The target is a Zn(2+)-responsive transcriptional regulator from Alteromonadaceae.

Target sequence: MKKPSILKIGELARQAGVSVDTIRFYENKGLLSASKRSATGYRLFGEDDVTRLLFIARAKQVGFTLDEITELLDLKLHPDEHTCQEVKQRTQVKLDKVSQKIAELERIRRSLAKLHEACGGGTQSAQHCSILQLLESDDLL

Starting minibinder sequence: SNPIPDFIVNEVLRWFRRNRRAAVDDAIDVAYALFDRADRSFGGFPLPFRLIDDIFDEARRRLARLARRQGRPLTRHQ

Backbone model:
Amino acid sequence: MKKPSILKIGELARQAGVSVDTIRFYENKGLLSASKRSATGYRLFGEDDVTRLLFIARAKQVGFTLDEITELLDLKLHPDEHTCQEVKQRTQVKLDKVSQKIAELERIRRSLAKLHEACGGGTQSAQHCSILQLLESDDLL
Amino acid sequence: SNPIPDFIVNEVLRWFRRNRRAAVDDAIDVAYALFDRADRSFGGFPLPFRLIDDIFDEARRRLARLARRQGRPLTRHQ
Repeated sequence: MKKPSILKIGELARQAGVSVDTIRFYENKGLLSASKRSATGYRLFGEDDVTRLLFIARAKQVGFTLDEITELLDLKLHPDEHTCQEVKQRTQVKLDKVSQKIAELERIRRSLAKLHEACGGGTQSAQHCSILQLLESDDLL
Repeated sequence: SNPIPDFIVNEVLRWFRRNRRAAVDDAIDVAYALFDRADRSFGGFPLPFRLIDDIFDEARRRLARLARRQGRPLTRHQ
């Protein structure tokens, strides 16, 4: 069965599995725009807009920011002017950012492990707890 | 449950109560700005695709209920 080639915003939302407010948000952000309007002023979208919304959703689930997705869409819009290497470079930048966050979390994990190991637990008062005493000082790191 | 949706929805409702002439659509624009700031601040840490829809749907539902009780407009004037 053929899909309609022209969609109002509600039909676009249903086909892409997103809310109308999400589509409006993406329009305000510059990720999507209606290509034309009906005679009565309704925004009109095409099958490429369904594909674009699905691309945005998948990239967001992977962990890209909306600003980063805008950059990826620009490369996708001009495929004859760009190489797969350029897309790979964008994902390398993202991998580096994610690696930096992992390193920050690993440092936090190590600090918590040291705090946890500083106290044997037991029934002593929390006032005398080694963990709480270490958090009051600058000696932890 | 995720505390980010609750924070955004509650902040938008607080804004709407303070801004008595605003329409629900104006308050949804505040939700857009708050979400955009959160997205930038977390560096795009994976948010479930449905979380974005849940935020806007919940905010619109609660704002519309409040607007009806107060006789306030749902759409901005054009």

All structures and outcomes here are computed predictions, and none has been confirmed by experiment.

## Design 1: Asp39 to Asn

The starting binder is the first incumbent, meaning the best design so far. Its Asp39, in helix 2, forms a salt bridge with target Lys60, rests against Thr65 and hydrogen-bonds to the backbone of Leu66. The Asp39 to Asn mutant is predicted to bind less avidly than the incumbent.

The variant cannot be placed reliably on the target. Asn keeps the shape of Asp without its charge, so the lost salt bridge is the likely cost.

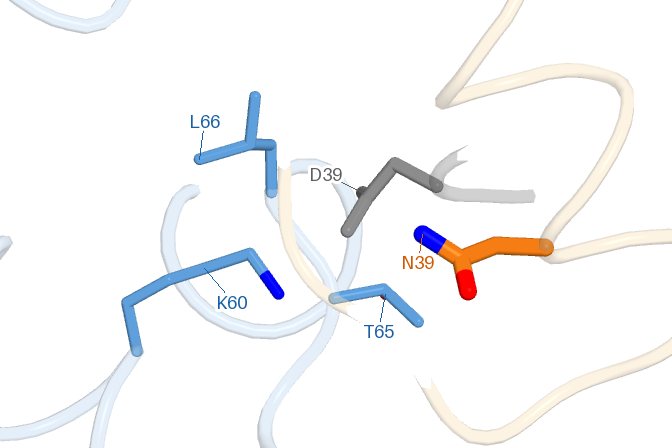
Asp39 to Asn, overlaid on the incumbent's pose, with the old side chain gray, the new one orange and target Lys60, Thr65 and Leu66 blue. These views use one predicted model apiece and draw its polar contacts as dashes; the description keeps to bonds found in a majority of the models.

## Design 2: Asp39 to Thr

This swap puts a small, branched alcohol in place of the same partner of target Lys60. With the incumbent as the baseline, Asp39 to Thr lowers predicted affinity.

Its contacts are uncertain, but a neutral hydroxyl is presumably a poor substitute for a carboxylate beside a lysine.

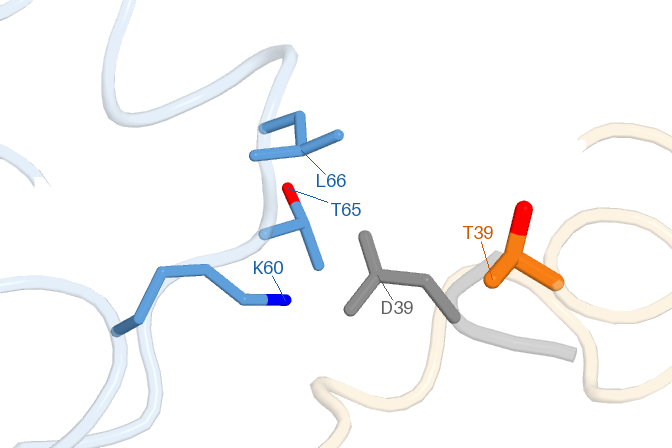
Asp39 to Thr beside target Lys60, Thr65 and Leu66.

## Design 3: Tyr32 to Arg

Binder Tyr32, also in helix 2, lies against target Arg24 and Phe25 and hydrogen-bonds to the backbone of Asp21. What Tyr32 to Arg does, basically, is reduce predicted binding.

No dependable arrangement emerges. The swap removes an aromatic ring and brings positive charge near target Arg24, and either could hurt.

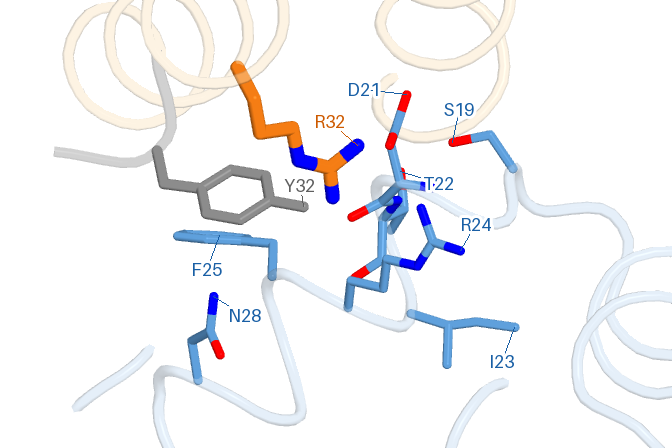
Tyr32 to Arg, overlaid on the incumbent's pose near target Asp21, Arg24, Phe25 and Asn28.

## Design 4: Leu47 to Phe

Leu47, in a binder loop, only grazes target Lys60. The Leu47 to Phe mutant is expected to bind less avidly than the incumbent.

Its placement is unresolved, and so faint an original contact does not explain the loss.

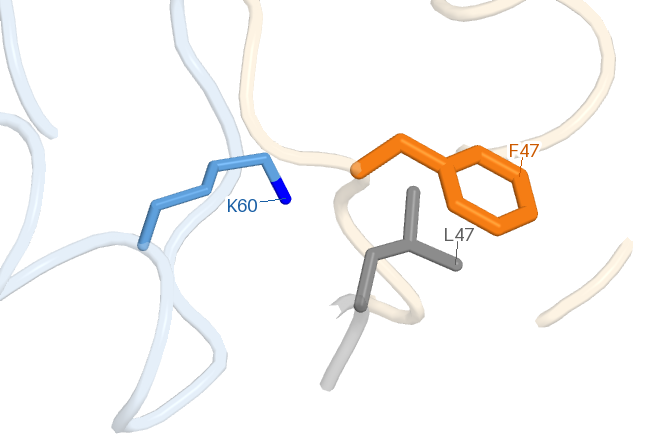
Leu47 to Phe, overlaid on the incumbent's pose beside target Lys60.

## Design 5: Tyr32 to Glu

An acid now replaces the binder ring that leans on target Arg24 and Phe25. Relative to the incumbent, Tyr32 to Glu lowers computed affinity.

Glu could in principle pair with target Arg24, but there is no trustworthy structure to show it. With both charges faring poorly, the missing ring is the simplest shared explanation.

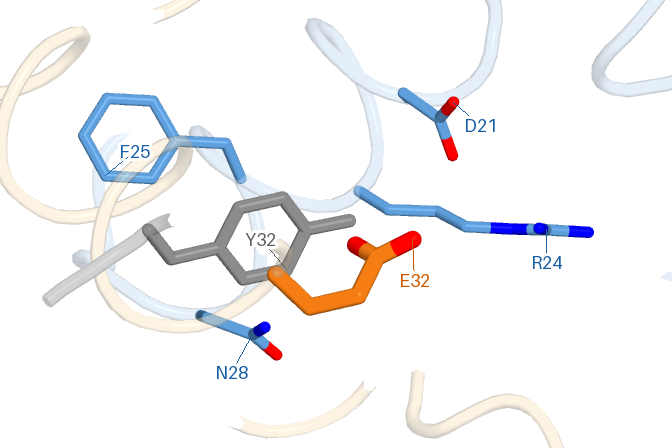
Tyr32 to Glu, overlaid on the incumbent's pose among target Asp21, Arg24, Phe25 and Asn28.

## Design 6: Asp53 to Val

Asp53, in binder helix 3, touches target Val18 and hydrogen-bonds to Thr22 and to both the backbone and side chain of Ser19. In essence, Asp53 to Val reduces modelled binding.

The new geometry is unclear. A Val side chain cannot accept hydrogen bonds, which probably accounts for the drop.

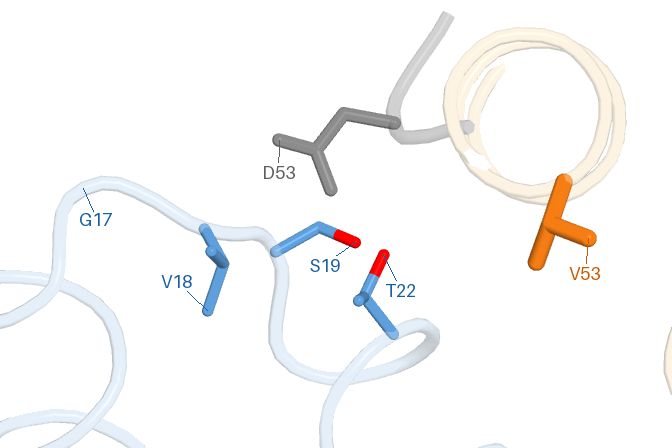
Asp53 to Val, overlaid on the incumbent's pose near target Val18, Ser19 and Thr22.

## Design 7: Pro46 to Gly

Pro46 sits in the binder loop between helices 2 and 3 and makes no lasting contact with the target. The Pro46 to Gly mutant is predicted to bind more avidly than the incumbent, and takes its place.

Gly46 has no steady contact either, but binder Ile52 now meets target Thr22. Trading rigid Pro for flexible Gly may let helix 3 settle differently, an indirect way to shape an interface.

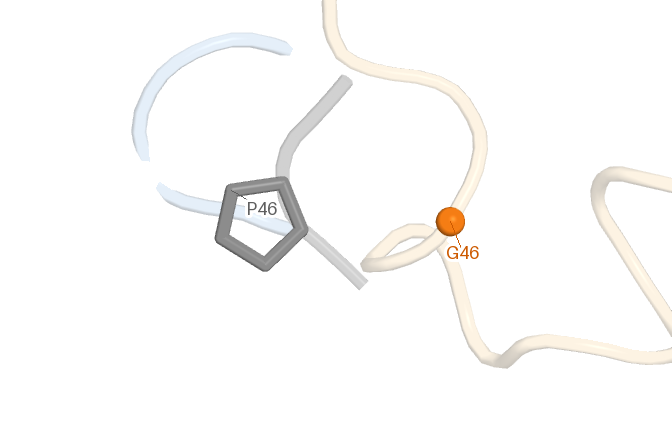
Pro46 to Gly, with the old binder overlaid on the new pose and no target residue near enough to draw.

## Design 8: Tyr32 to Arg

In the Gly46 incumbent, Tyr32 touches target Asp21, Arg24, Phe25 and Asn28, and hydrogen-bonds to the backbone and side chain of Asp21. Against this baseline, Tyr32 to Arg lowers predicted affinity sharply.

Again the binder finds no convincing position. The altered loop apparently does not compensate for losing the ring.

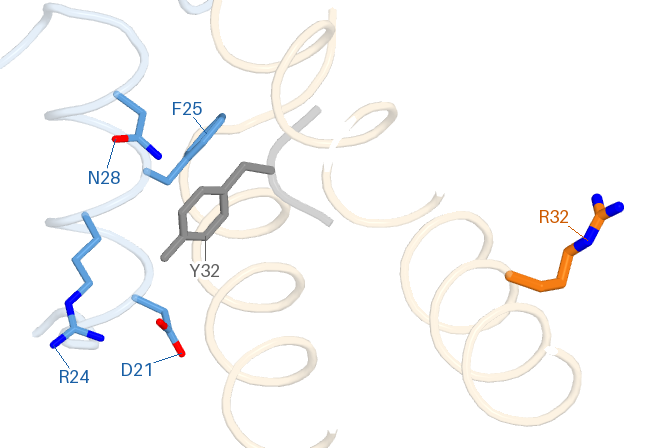
Tyr32 to Arg, overlaid on the Gly46 incumbent's pose with target Asp21, Arg24, Phe25 and Asn28.

## Design 9: Arg60 to Gly

Binder Arg60, in helix 3, forms a salt bridge with target Asp21 while lying near the similarly charged Arg24. What Arg60 to Gly does is greatly reduce predicted binding.

The resulting contacts cannot be read with confidence. Gly removes the bridge and tends to destabilize helices, which likely outweighs any relief from repulsion.

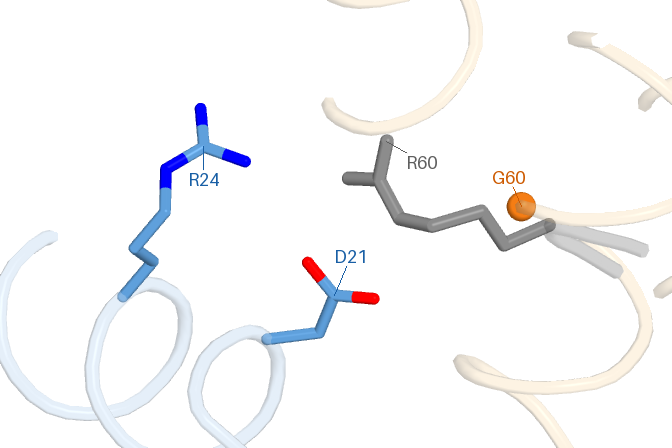
Arg60 to Gly beside target Asp21 and Arg24.

## Design 10: Asp36 to Pro

Asp36, in binder helix 2, touches target Phe25 and Lys29, forms a salt bridge with that lysine and sits near the target's negative Asp67. The Asp36 to Pro mutant is expected to bind far less avidly than the incumbent.

The complex is poorly defined. Besides losing the charge, Pro lacks the backbone NH that a helix needs and may distort this one.

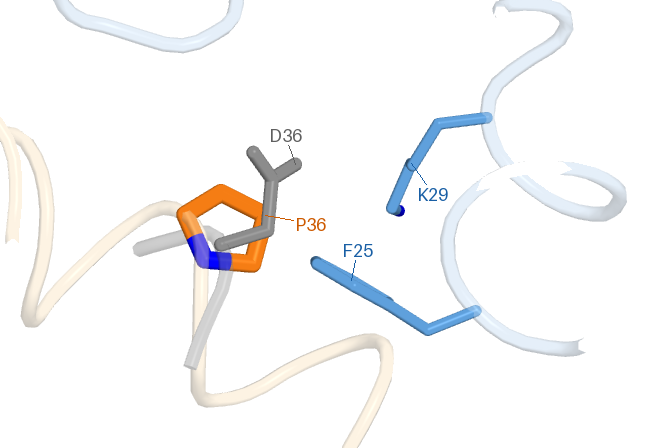
Asp36 to Pro beside target Phe25 and Lys29.

## Design 11: Asp36 to Ile

Here a branched hydrocarbon replaces the binder acid next to target Phe25 and Lys29. With the incumbent as the baseline, Asp36 to Ile lowers modelled affinity.

This variant also lacks a reliable placement. Ile fits a helix better than Pro, perhaps explaining the smaller loss, but neither can pair with the charge of target Lys29.

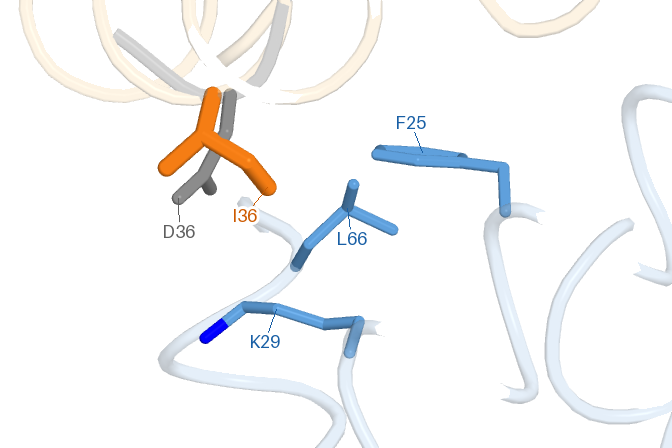
Asp36 to Ile near target Phe25, Lys29 and Leu66.

## Design 12: Phe45 to Leu

Phe45, in the binder loop, rests on target Val98. Put simply, Phe45 to Leu reduces predicted binding.

Leu45 touches target Lys101 instead. The smaller side chain seems to give up a useful hydrophobic contact for a less valuable one.

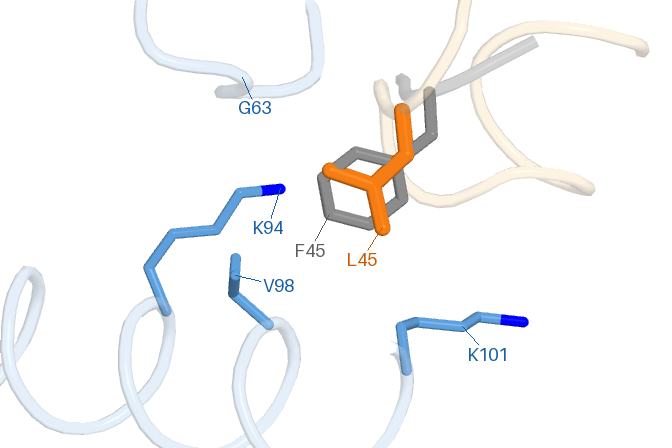
Phe45 to Leu among target Gly63, Lys94, Val98 and Lys101.

## Design 13: Tyr32 to Phe

This swap removes the hydroxyl from binder Tyr32, which hydrogen-bonds to target Asp21, and leaves the ring. The Tyr32 to Phe mutant is predicted to bind far more avidly than the incumbent, and Phe32 is carried forward with Gly46.

Phe32 still contacts target Asp21, Arg24, Phe25 and Asn28, without the hydrogen bonds. A hydroxyl must shed water to enter an interface, and here its bonds may not repay that cost. Alongside the Arg and Glu results, this suggests that the ring is what matters.

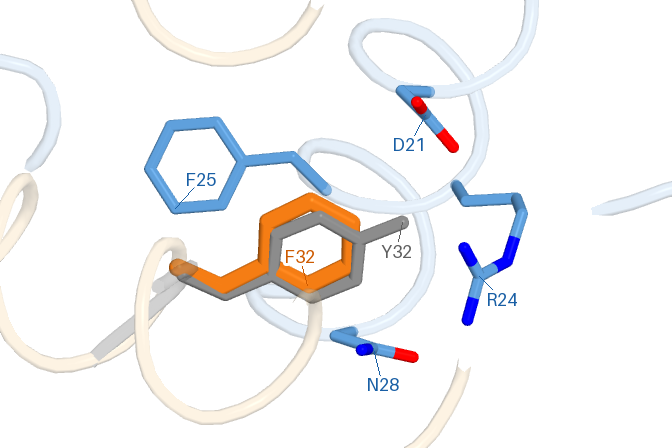
Tyr32 to Phe among target Asp21, Arg24, Phe25 and Asn28.

## Design 14: Asp39 to Leu

In the new incumbent, Asp39 retains its links to target Lys60, Thr65 and the Leu66 backbone. From that baseline, Asp39 to Leu lowers computed affinity steeply.

No credible bound structure results. Leu offers neither charge nor a side-chain hydrogen bond, and the Asn, Thr and Leu results all point to a need for the carboxylate.

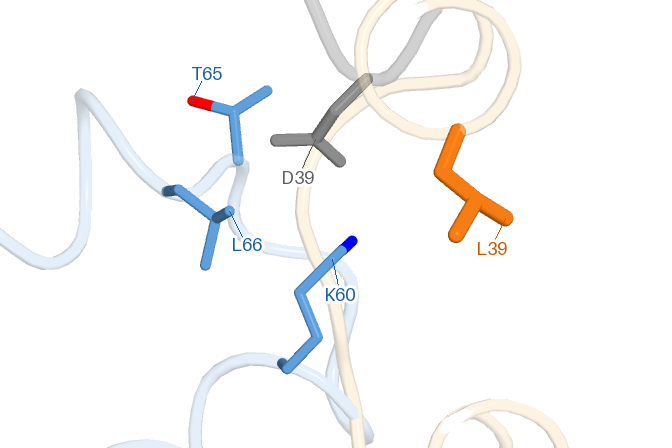
Asp39 to Leu, overlaid on the incumbent's pose with target Lys60, Thr65 and Leu66.

## Design 15: Phe49 to Gln

Phe49, in binder helix 3, nestles against target Val18, Ala57 and Lys60. What Phe49 to Gln does, basically, is boost predicted binding, so Gln49 joins Phe32 and Gly46 in the incumbent.

Gln49 keeps contact with target Val18 and Ala57, and both touches and hydrogen-bonds to Tyr26. Supplying a polar partner in this largely hydrophobic patch plausibly helps.

Shifts elsewhere may also contribute. Binder Ile28 takes over from Phe32 against target Asp21, and binder Gly44 replaces Gly43 in a backbone hydrogen bond to target Lys94. Binder Asp39 settles against target Leu66, while binder Asp36 leaves target Phe25.

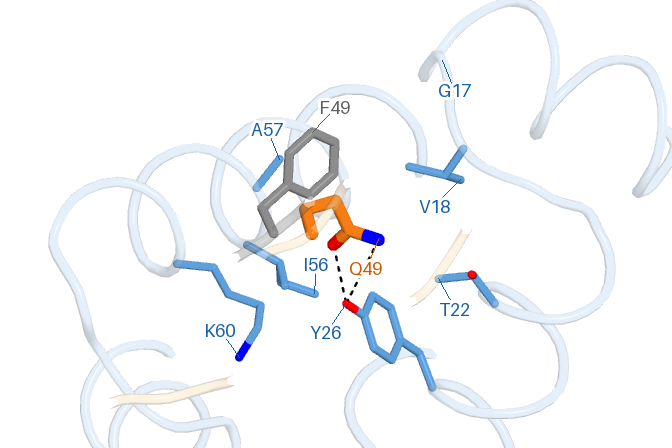
Phe49 to Gln near target Val18, Tyr26, Ala57 and Lys60.

## Design 16: Asp53 to Val

Binder Asp53 still touches target Val18 and hydrogen-bonds to Ser19 and Thr22. The Asp53 to Val mutant is expected to bind less avidly than the Gln49 incumbent.

This time the contacts are readable, and Val53 keeps only target Val18. Binder Phe32 regains target Asp21, and binder Ile52 moves from target Lys60 to Thr22 and Phe25. That packing apparently cannot replace the hydrogen bonds.

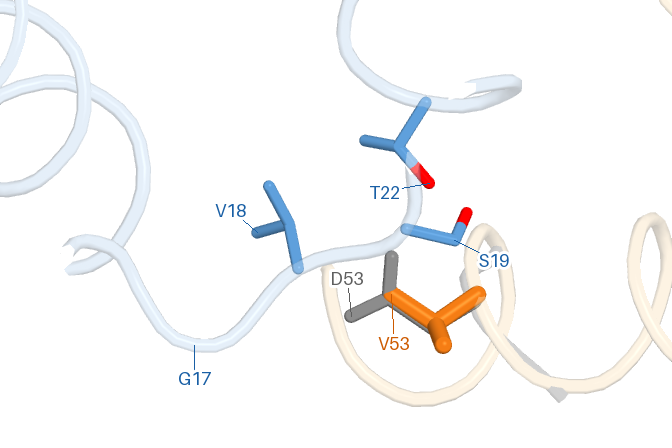
Asp53 to Val beside target Val18, Ser19 and Thr22.

## Design 17: Asp53 to Tyr

A large ring bearing a hydroxyl replaces the binder acid bonded to target Ser19 and Thr22. With the incumbent as the baseline, Asp53 to Tyr lowers predicted affinity.

Tyr53 leans on target Ser19 without a hydrogen bond. Binder Asp25 gains a salt bridge to target Arg24 and binder Asp36 returns to target Phe25, but the bridge from binder Arg40 to target Asp67 becomes a simple contact. Binder Ile28 and Gln49 lose target Asp21 and Val18, respectively. Tyr is probably too long to reproduce the compact bonding of Asp.

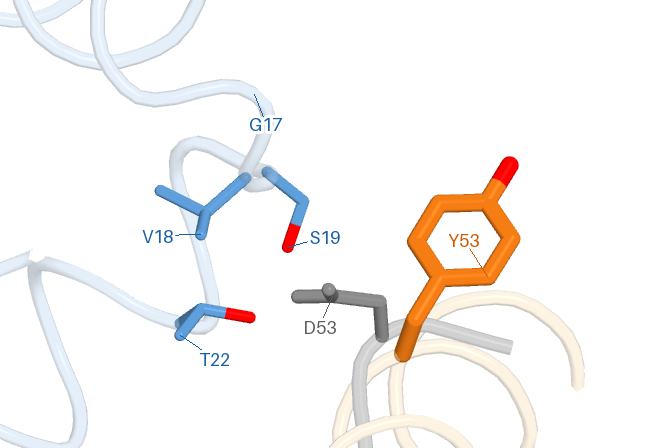
Asp53 to Tyr beside target Val18, Ser19 and Thr22.

## Design 18: Phe56 to Tyr

Phe56, in binder helix 3, lies across target Asp21, Thr22 and Phe25. The basic effect of Phe56 to Tyr is to reduce modelled binding.

Tyr56 retains only target Asp21. Binder Gln49 gains a hydrogen bond to target Thr22 but loses Ala57, and binder Ile52 parts from target Lys60. The added hydroxyl likely pushes the ring out of a snug fit.

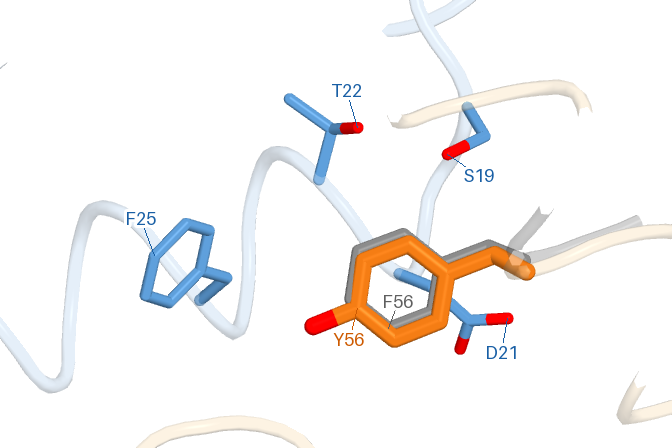
Phe56 to Tyr near target Ser19, Asp21, Thr22 and Phe25.

## What the predictions favor

The best design overall combines Tyr32 to Phe, Pro46 to Gly and Phe49 to Gln, and is predicted to bind far better than the start.

Final sequence: SNPIPDFIVNEVLRWFRRNRRAAVDDAIDVAFALFDRADRSFGGFGLPQRLIDDIFDEARRRLARLARRQGRPLTRHQ

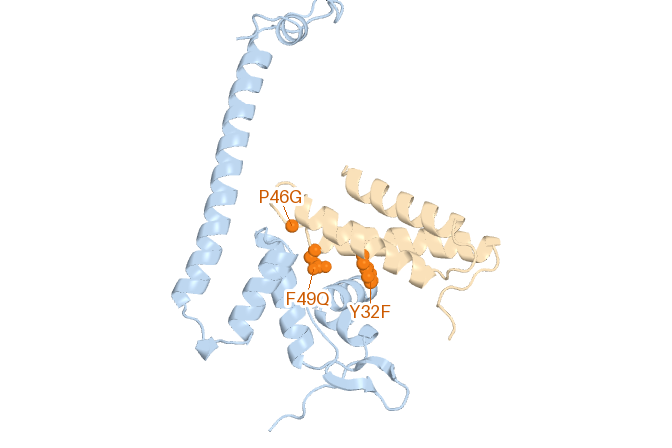
The final complex, with the target pale blue, the binder pale orange and the side chains that differ from the start as orange spheres.

The predictions favor plain aromatic rings around target Phe25, with Phe preferred to Tyr at binder positions 32 and 56. They also favor complementary charges: binder Asp36 opposite target Lys29, binder Asp39 opposite target Lys60, and binder Arg60 opposite target Asp21. For hydrogen bonds, target Ser19 and Thr22 suit the short Asp53 of the binder, and target Tyr26 suits its Gln49. In the binder loop, the preferences are Phe45 against target Val98, a flexible Gly46, and Leu over Phe at 47.

The swaps to avoid, by these predictions, are those that neutralize the salt bridges at binder positions 36, 39 and 60, put charge at 32, add a hydroxyl to the ring at 32 or 56, strip the hydrogen bonds from 53, or place Pro in the helix at 36.